# An antibody Fv against a Hahella acetyltransferase

Target, a histone acetyltransferase HPA2/related protein from Hahella: MHDQPSNARLGADSNLANPTTPMLTIDIRAATCADATPISHLMTQLGYAVSPQETSVRITQIAERGGETFIAEKDGVAVGCIQASMDVRLAEGCFGEIISLVVDENGRGLSVGKQLIMAASEWLQERGCERLRVRCNAVRLEALEFYGKLGFEHMKQQSILEKSIG

Starting Fv: VH: EVQLVESGGGLVQPGGSLRLSCAASGFKFSAYPMNWVRQAPGKGLEWVSYISSDGSYIYYADSVKGRFTISRDNAKNSLYLQMNSLRAEDTAVYYCARENDNHMHLIGFDHWGQGTLVTVSS VL: DIQLTQSPSSLSASVGDRVTITCQASQDIDDNLNWYQQKPGKAPKLLIYDASTLYTGVPSRFSGSGSGTDFTFTISSLQPEDIATYYCQQLNSNGTYTFGGGTKVEIK

Backbone model:
Amino acid sequence: MHDQPSNARLGADSNLANPTTPMLTIDIRAATCADATPISHLMTQLGYAVSPQETSVRITQIAERGGETFIAEKDGVAVGCIQASMDVRLAEGCFGEIISLVVDENGRGLSVGKQLIMAASEWLQERGCERLRVRCNAVRLEALEFYGKLGFEHMKQQSILEKSIG
Amino acid sequence: EVQLVESGGGLVQPGGSLRLSCAASGFKFSAYPMNWVRQAPGKGLEWVSYISSDGSYIYYADSVKGRFTISRDNAKNSLYLQMNSLRAEDTAVYYCARENDNHMHLIGFDHWGQGTLVTVSS
Amino acid sequence: DIQLTQSPSSLSASVGDRVTITCQASQDIDDNLNWYQQKPGKAPKLLIYDASTLYTGVPSRFSGSGSGTDFTFTISSLQPEDIATYYCQQLNSNGTYTFGGGTKVEIK
């Protein structure tokens, strides 16, 4: 049940609720600004340059702008986080998007990524969204396989075009 | 502390074989893709081979394809490079490198070993 | 096969100078370009990923820019400890990597 395929660096997914199997001690909840320091530490350990102060501001901004941040904890220690957004588009209506998913190496093999996606999906469903998207760099074969095993299907590739307006 | 220690380098004749090892410690080895990178004396870096975290995806540079085999043993925290049919141009310091690839970003080779020298000469 | 051409192959500059290194890809690689520093006798260290994002712990005097085929690496004020060879690196969609030829930076 826990042997993950190759693209699930997260590990291994696998144990659905079973009365005889001890549950992993992963606790998933909405993050608040009080979580800025542990989330910042998680991001820094994974190679990102972000401060607790920046993280606190961004958690608040995400919530104010129709998104949500979830934190995964094992024995009180942050082992992952997910940023999801809900967006309403004139042509497409409402959909959700996974903006960021980060899983610590100690959370890999414990289905942390899957559980974070399930929490984000539930949050979106409660808000009336029935579609969830993720954008992956096409060179990320392991990530693409991970999402495929979770039921995501390839839709399209798009160019990202950027212009400075400041 | 993340540590990667290569071993198994040495002097070998053309056409010979060598097996390199990389012992990993201080991190969860099974959570990371691993790479071999080589550097000929006085030359630049050349990527050699990639292996995914569970070993199911493997890629090689064209210059070594068919001659080199990358493998890993996650239970022993070890990465290997079997080098066969060695040529003079394979002479280099061989590094193992940990790839930081989380689901949202490919950050790159964030930790490297100190290298082991392979010399292919008659 | 994607080729990366670095320019210049070497340079000398004074402490405090602005240093600029370029990397040109043989085809469009989006922003999938990294920069590494290698000091003499040492293994390389990651400085920049995704063309412009600093890796954690890297001093802010280092920066990168560009996308597509043309990339630039800058040291805003050269320090003595920045004596090294700098390499660009790309990943293509088949999971392989390519390094540039390197740029050796020396102090005058």
């Amino acid at each position: 049940m826990h042997d993950q395929p190759s693209n699930a660096r997260l590990g291994a997914d696998s144990n659905l609720a079973n009365p005889t199997t001890p549950m992993l001690t992963i606790d998933i909840r909405a993050a608040t600004c009080a979580d800025a320091t542990p989330i910042s530490h998680l991001m820094t350990q994974l190679g990102y340059a972000v401060s607790p102060q920046e993280t606190s501001v961004r958690i608040t901004q995400i919530a104010e702008r129709g998104g949500e941040t979830f934190i995964a904890e094992k024995d009180g220690v942050a082992v992952g986080c997910i940023q999801a957004s809900m967006d309403v588009r004139l042509a497409e209506g409402c959909f959700g998007e996974i903006i960021s998913l980060v899983v610590d190496e100690n959370g890999r093999g414990l289905s942390v990524g899957k559980q974070l996606i399930m929490a984000a999906s539930e949050w979106l469903q409660e808000r009336g969204c029935e579609r969830l998207r993720v954008r992956c760099n096409a060179v990320r074969l392991e990530a693409l396989e991970f999402y495929g095993k979770l039921g995501f299907e390839h839709m399209k590739q798009q160019s990202i075009l950027e212009k400075s307006i400041g | 502390e993340v540590q990667l220690v290569e071993s198994g380098g040495g002097l070998v004749q053309p056409g010979g074989s060598l097996r390199l090892s990389c012992a990993a410690s201080g991190f969860k080895f099974s959570a990371y893709p691993m790479n071999w990178v080589r550097q000929a004396p006085g030359k630049g870096l050349e990527w050699v081979s990639y292996i995914s975290s569970d070993g199911s995806y493997i890629y090689y540079a064209d210059s070594v394809k068919g001659r080199f085999t990358i493998s890993r043993d996650n239970a022993k925290n070890s990465l290997y490079l079997q080098m066969n049919s060695l040529r003079a141009e394979d002479t280099a310091v061989y590094y193992c490198a940990r790839e930081n690839d989380n689901h949202m970003h490919l950050i790159g080779f964030d930790h490297w070993g100190q290298g082991t020298l392979v010399t292919v000469s008659s | 096969d994607i080729q990366l051409t670095q320019s210049p192959s070497s340079l000398s500059a004074s402490v405090g100078d602005r240093v600029t290194i370029t990397c040109q890809a043989s085809q469009d690689i989006d922003d999938n370009l990294n920069w590494y520093q290698q000091k003499p006798g040492k293994a390389p260290k990651l400085l920049i990923y995704d063309a412009s994002t600093l890796y954690t712990g890297v001093p802010s005097r280092f920066s990168g820019s560009g996308s597509g085929t043309d990339f630039t690496f800058t040291i805003s004020s050269l320090q003595p400890e920045d004596i090294a060879t700098y390499y660009c690196q790309q990943l293509n969609s088949n999971g392989t990597y390519t390094f540039g030829g390197g740029t050796k930076v020396e102090i005058k």

The site spans target residues T44–A49, I98–R108 and V134–Y147, mixing helix, strand and loop. Hydrophobic side chains such as L101 and F146 lie alongside the charged E105, R140 and E142. CDR-H3 supplies much of the starting interface.

All structures and binding effects here are a model's plausible guesses, and none has been measured. Numbering is sequential along each chain. Binder residues carry VH or VL, and unprefixed residues belong to the target. Each variant is compared with the reference, the best design so far, which is initially the starting Fv.

## VH N102→H + VH H105→R

Predicted affinity falls with VH N102→H + VH H105→R. Both original CDR-H3 residues lie against Y48 and hydrogen-bond to it, and the VH N102 backbone also bonds to R140. The model cannot place the variant reliably, so its contacts are unknown. Larger side chains may fit poorly around Y48, but neither change can be singled out.

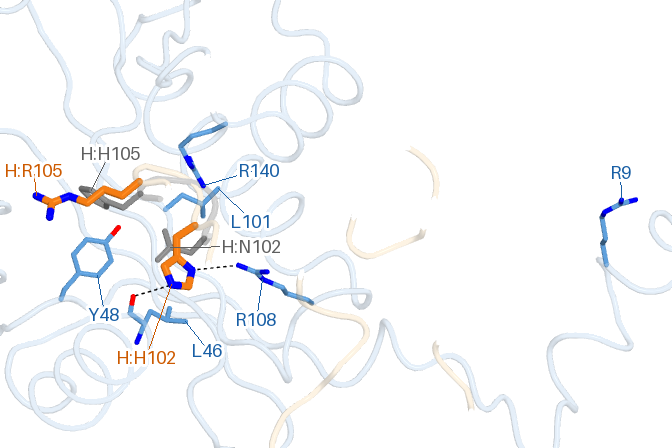
VH N102→H + VH H105→R with Y48 and R140, showing old side chains in gray, new ones in orange and target residues in blue. Here and below, any dashes link polar atoms that lie close in one sampled model; only those that persist from model to model count as bonds in the text.

## VH K28→R + VH N100→S

VH K28→R + VH N100→S leaves predicted affinity about level. In CDR-H1, arginine gives up lysine's contacts with E105, keeps a hydrogen bond to the R108 backbone and adds one to that of N106. The shorter serine in CDR-H3 loses the bond to the L46 backbone. As the pose shifts, VH D54 gains a salt bridge with K149 while VH N102 leaves Y48, so gains and losses may cancel. The reference stays.

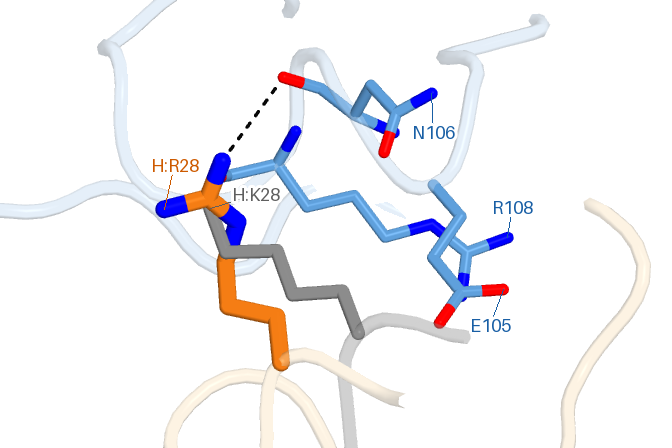
VH K28→R with E105, N106 and R108.

## VL Y55→S + VL N92→Y

With VL Y55→S + VL N92→Y, predicted affinity falls. VL Y55 in CDR-L2 rests against G47, while VL N92 in CDR-L3 only grazes V139. Serine may uncover the glycine, or tyrosine may crowd the valine, but the modelled complex is too uncertain to tell. Neither change is kept.

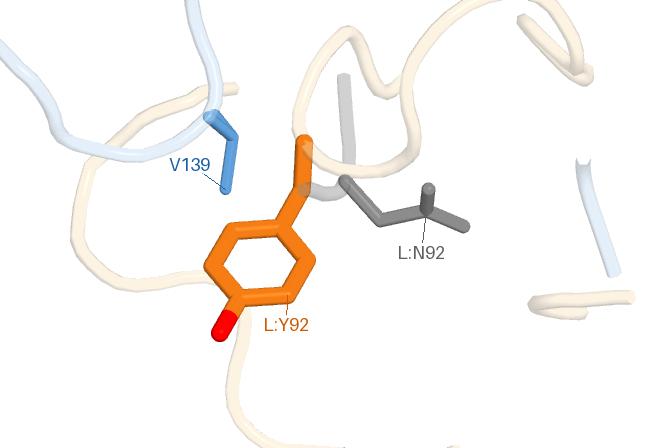
VL N92→Y with V139.

## VH H103→E + VL N32→D

The pair VH H103→E + VL N32→D lowers predicted affinity and is dropped. In the reference, VH H103 sits against L101 and F146, and VL N32 in CDR-L1 hydrogen-bonds to N137. No dependable pose emerges for the variant. A carboxylate is plausibly costly beside those hydrophobic residues, and aspartate also lacks asparagine's side-chain hydrogen-bond donor.

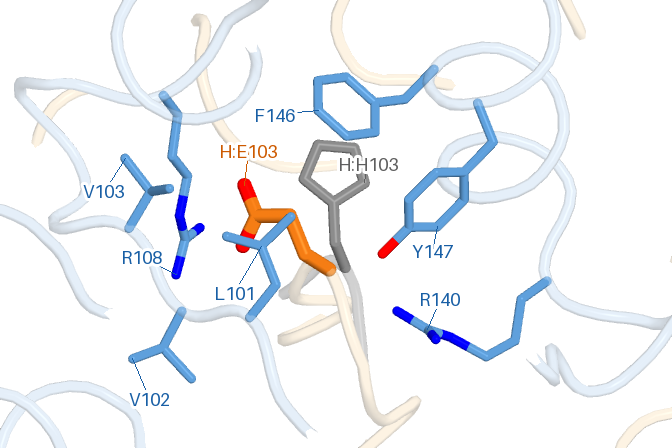
VH H103→E with L101, R140 and F146.

## VH M104→L

VH M104→L makes little difference to predicted affinity. Methionine, in the middle of CDR-H3, touches S100 and L101 and bonds to R140 through its backbone. In a shifted pose, leucine touches S100, V134 and Y147, and the neighbouring VH N102 trades Y48 for L46 and the V103 backbone. Either hydrophobic side chain seems acceptable here, and methionine stays.

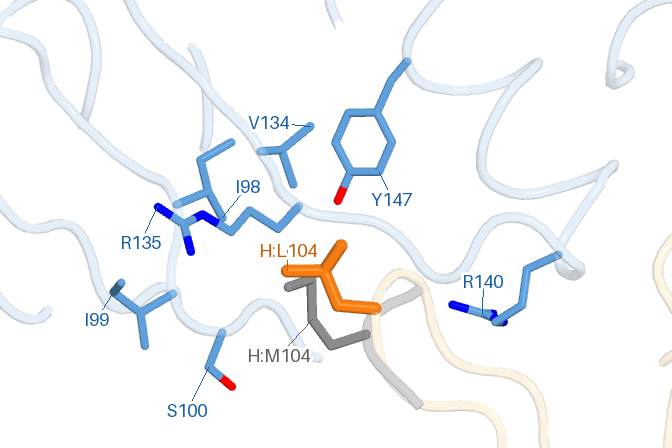
VH M104→L with S100, V134 and Y147.

## VL T56→V

Predicted affinity holds steady with VL T56→V. This CDR-L2 position keeps its backbone-to-backbone hydrogen bond with G47, which needs no hydroxyl. Valine, similar in shape, extends the contact to Y48 and A49, while VH Y57 loses its bond to E145. The added contact brings no net benefit, so threonine remains.

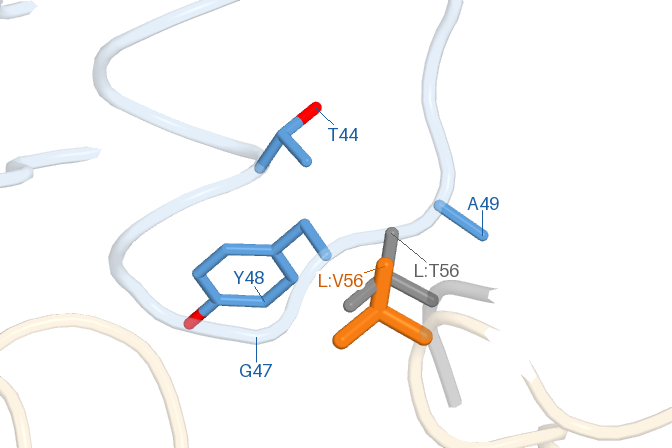
VL T56→V with G47, Y48 and A49.

## VH P33→A + VH H103→F

Together, VH P33→A + VH H103→F leave predicted affinity essentially unchanged. The CDR-H1 proline brushes E142, whereas alanine has no lasting contact. Phenylalanine keeps histidine's contact with F146 and its backbone bond to R140, but exchanges L101 for V103. The changes could each be neutral or could offset one another. The pair is not adopted.

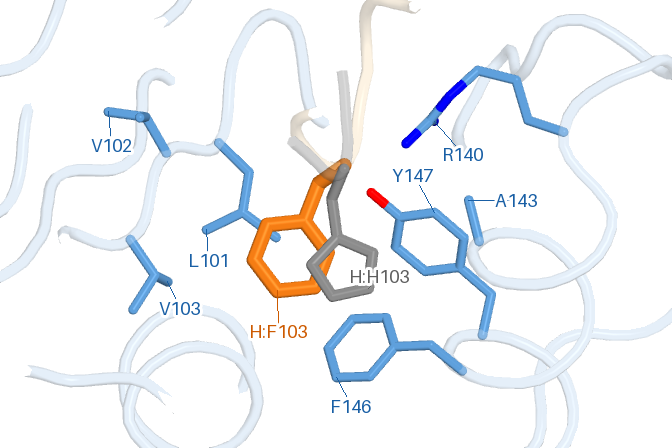
VH H103→F with L101, V103 and F146.

## VH I107→L

VH I107→L raises predicted affinity and becomes the reference. Both isomers lie against G47 and Y48 from late in CDR-H3, and elsewhere VH A31 picks up contact with E105. These contacts do little to explain the gain. Leucine branches farther from the backbone, which may let the loop settle more comfortably.

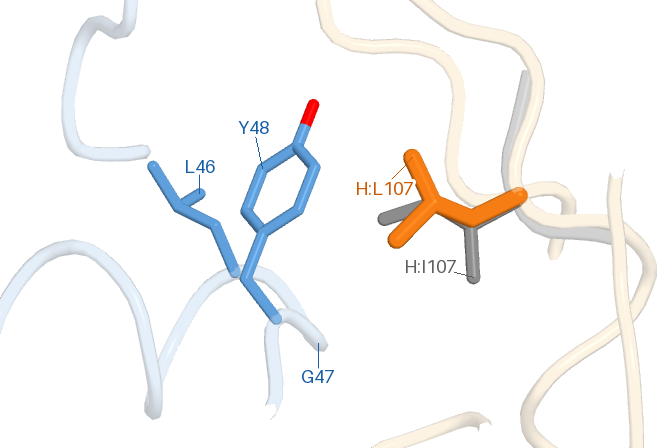
VH I107→L with L46, G47 and Y48.

## VH H103→F + VL Y49→F

With VH H103→F + VL Y49→F, predicted affinity rises. In the current reference VH H103 touches only F146, while phenylalanine reaches L101, V103, F146 and Y147, a largely nonpolar patch that should suit a hydrocarbon ring. The framework residue VL F49 retains the contact with Y48 and adds G47.

The pose shifts, bringing VH N100 to the Q45 backbone and costing VH H105 its bond to Y48. Since VH H103→F gave no gain alongside VH P33→A, its partner change or the VH L107 background may matter. Both phenylalanines carry forward.

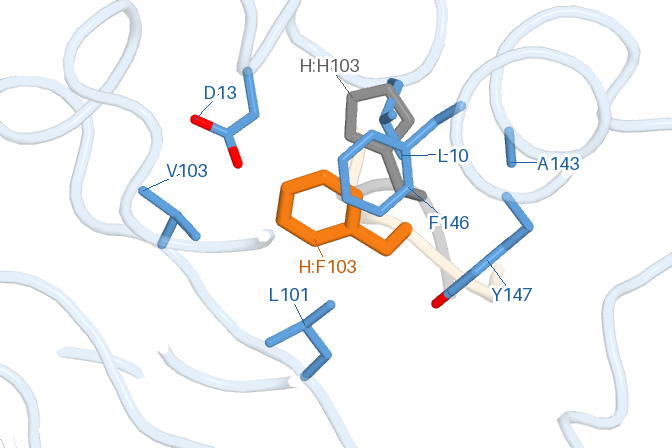
VH H103→F with L101, V103, F146 and Y147.

## VH S53→D + VH D101→F

Predicted affinity rises with VH S53→D + VH D101→F. In CDR-H2, the serine has no stable contact and the aspartate only skims R108. In CDR-H3, VH D101's salt bridge with R140 gives way to a ring lying against R140 and E142, plus a backbone hydrogen bond to R108.

Arginine and glutamate have nonpolar stems that a ring can cover, which may be worth more here than the charge pair. The pose also moves, with VH M104 reaching I98 and VH L106 reaching V139, so the credit cannot be assigned to one change. This variant is the new reference.

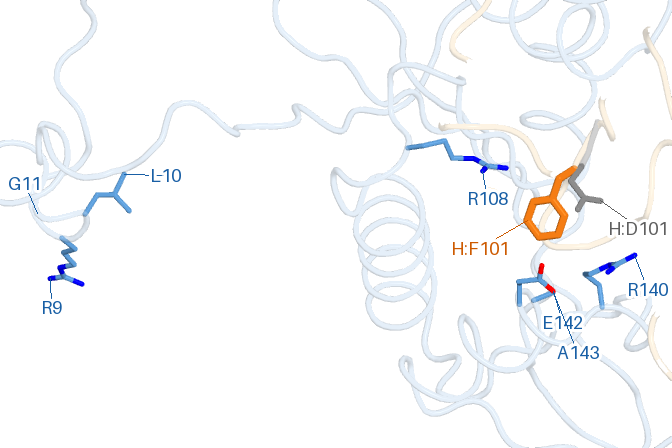
VH D101→F with R108, R140 and E142.

## VH F101→D + VL F49→Y

Restoring two starting residues, VH F101→D + VL F49→Y, makes predicted affinity fall sharply. Aspartate recovers the R140 salt bridge but puts a negative charge close to E142, and the ring's contacts disappear. Tyrosine only grazes G47 and Y48, where phenylalanine sat firmly.

Charge repulsion and looser packing could both contribute. VH D53 is still present and evidently cannot make up for the pair. The reference keeps both phenylalanines.

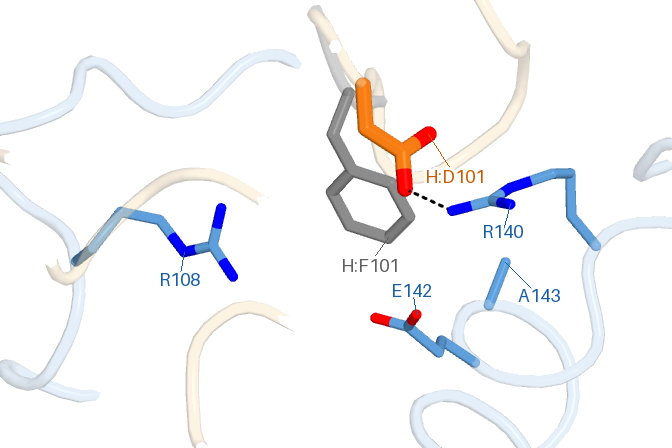
VH F101→D with R108, R140 and E142.

## VH M104→P + VH L106→E

VH M104→P + VH L106→E brings a steep fall in predicted affinity and is discarded. In the reference, methionine lies along I98, I99, S100 and V134, and its backbone bonds to that of N137. Proline loses all of this and touches A143 and Y147 instead. Glutamate, also in CDR-H3, forms a salt bridge with R140 but gives up leucine's contact with V139. The new charge pair apparently cannot repay the lost hydrophobic contact.

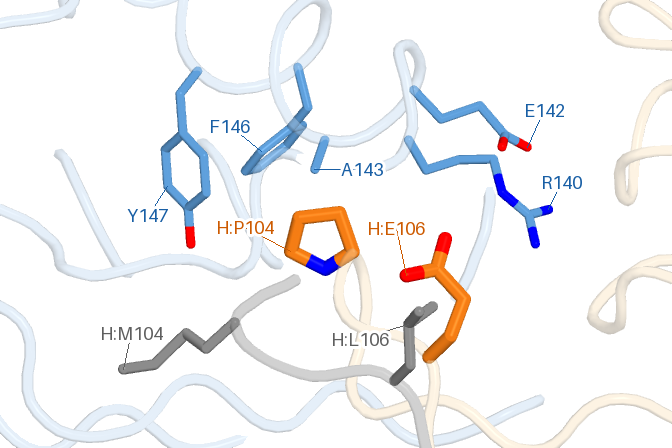
VH M104→P + VH L106→E with R140, A143 and Y147, with the old binder laid onto the new pose.

## VH Y32→P

Predicted affinity falls with VH Y32→P, so tyrosine stays. This CDR-H1 residue rests against E105 and hydrogen-bonds to it, while proline makes no steady contact. CDR-H3 also loses contacts with Q45, N137 and Y147, suggesting that the tyrosine helps position the neighbouring loop, or that proline disturbs it.

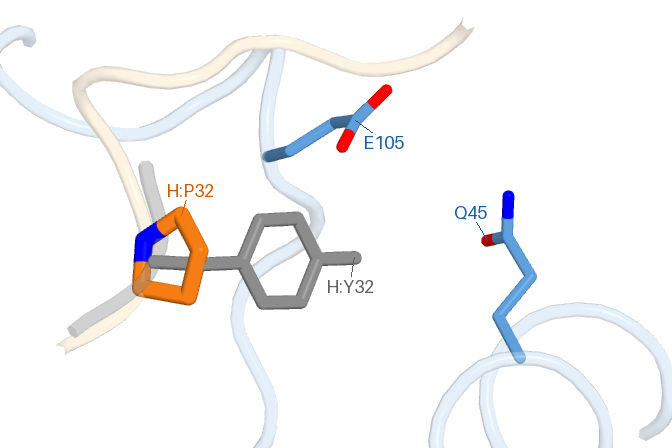
VH Y32→P with Q45 and E105.

## VH Y50→F + VH N100→G

For VH Y50→F + VH N100→G, predicted affinity falls a long way. VH Y50 in CDR-H2 lies against R140 and hydrogen-bonds to E142, and VH N100 bonds to the backbones of Q45 and L46. Neither replacement has a polar side chain, and these contacts vanish. The Fv shifts toward R9, L10 and G11, with phenylalanine meeting R9.

Serine at VH position 100 was tolerated in an earlier pair, so the cause may be the missing hydroxyl, glycine's flexibility or a greater reliance on asparagine in this pose. Both changes are left behind.

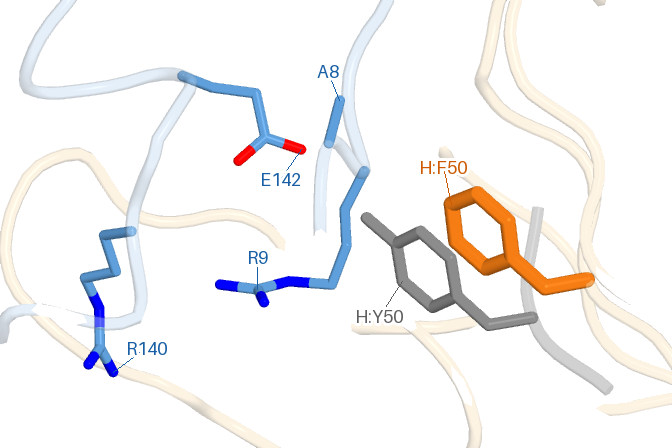
VH Y50→F with R9, R140 and E142.

## VH M104→P

On its own, VH M104→P lowers predicted affinity and is not kept. Proline makes only glancing contact with L101 and Y147, losing methionine's strand contacts and the backbone bond to N137. It is short, rigid and has no backbone NH, which may explain why it fares worse than leucine did in the starting Fv. The fall is smaller than with VH L106→E included, implying that the glutamate carries its own cost in that pair.

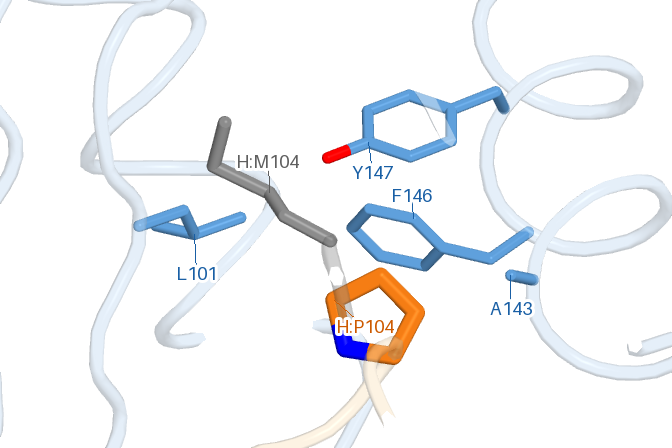
VH M104→P with L101 and Y147, with the old binder laid onto the new pose.

## The resulting Fv

The best design carries VH S53→D + VH D101→F + VH H103→F + VH I107→L + VL Y49→F. Its predicted affinity is far above that of the start, though the modelled interface is only moderately confident.

Final sequence: VH: EVQLVESGGGLVQPGGSLRLSCAASGFKFSAYPMNWVRQAPGKGLEWVSYISDDGSYIYYADSVKGRFTISRDNAKNSLYLQMNSLRAEDTAVYYCARENFNFMHLLGFDHWGQGTLVTVSS VL: DIQLTQSPSSLSASVGDRVTITCQASQDIDDNLNWYQQKPGKAPKLLIFDASTLYTGVPSRFSGSGSGTDFTFTISSLQPEDIATYYCQQLNSNGTYTFGGGTKVEIK

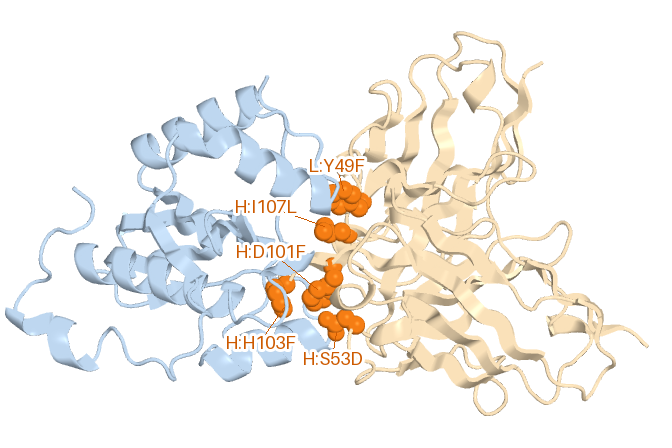
The final complex, with the target in pale blue, the binder in pale orange and side chains that differ from the start as orange spheres.

## What the target wants

The predictions favor a largely hydrophobic CDR-H3. VH F101 lies against R140 and E142, and VH F103 against L101, F146 and Y147. VH position 104 suits methionine, or leucine in the starting background. VH L106 covers V139 and R140, while VH L107 and VL F49 cover the L46–Y48 stretch. The phenylalanines all arrived in paired changes, so their individual worth is less certain than that of VH L107.

Around this core, the predictions favor keeping hydrogen bonds from VH Y32 to E105, VH Y50 to E142, and VH N100 to the Q45 and L46 backbones. R140 retains polar partners in VH E99 and VL Y97.

They disfavor proline at VH 32 or 104, and variants with acidic side chains at VH 101, 103 or 106. A salt bridge to R140 appears to be a poor trade when it costs hydrophobic contact or places a negative charge beside E142.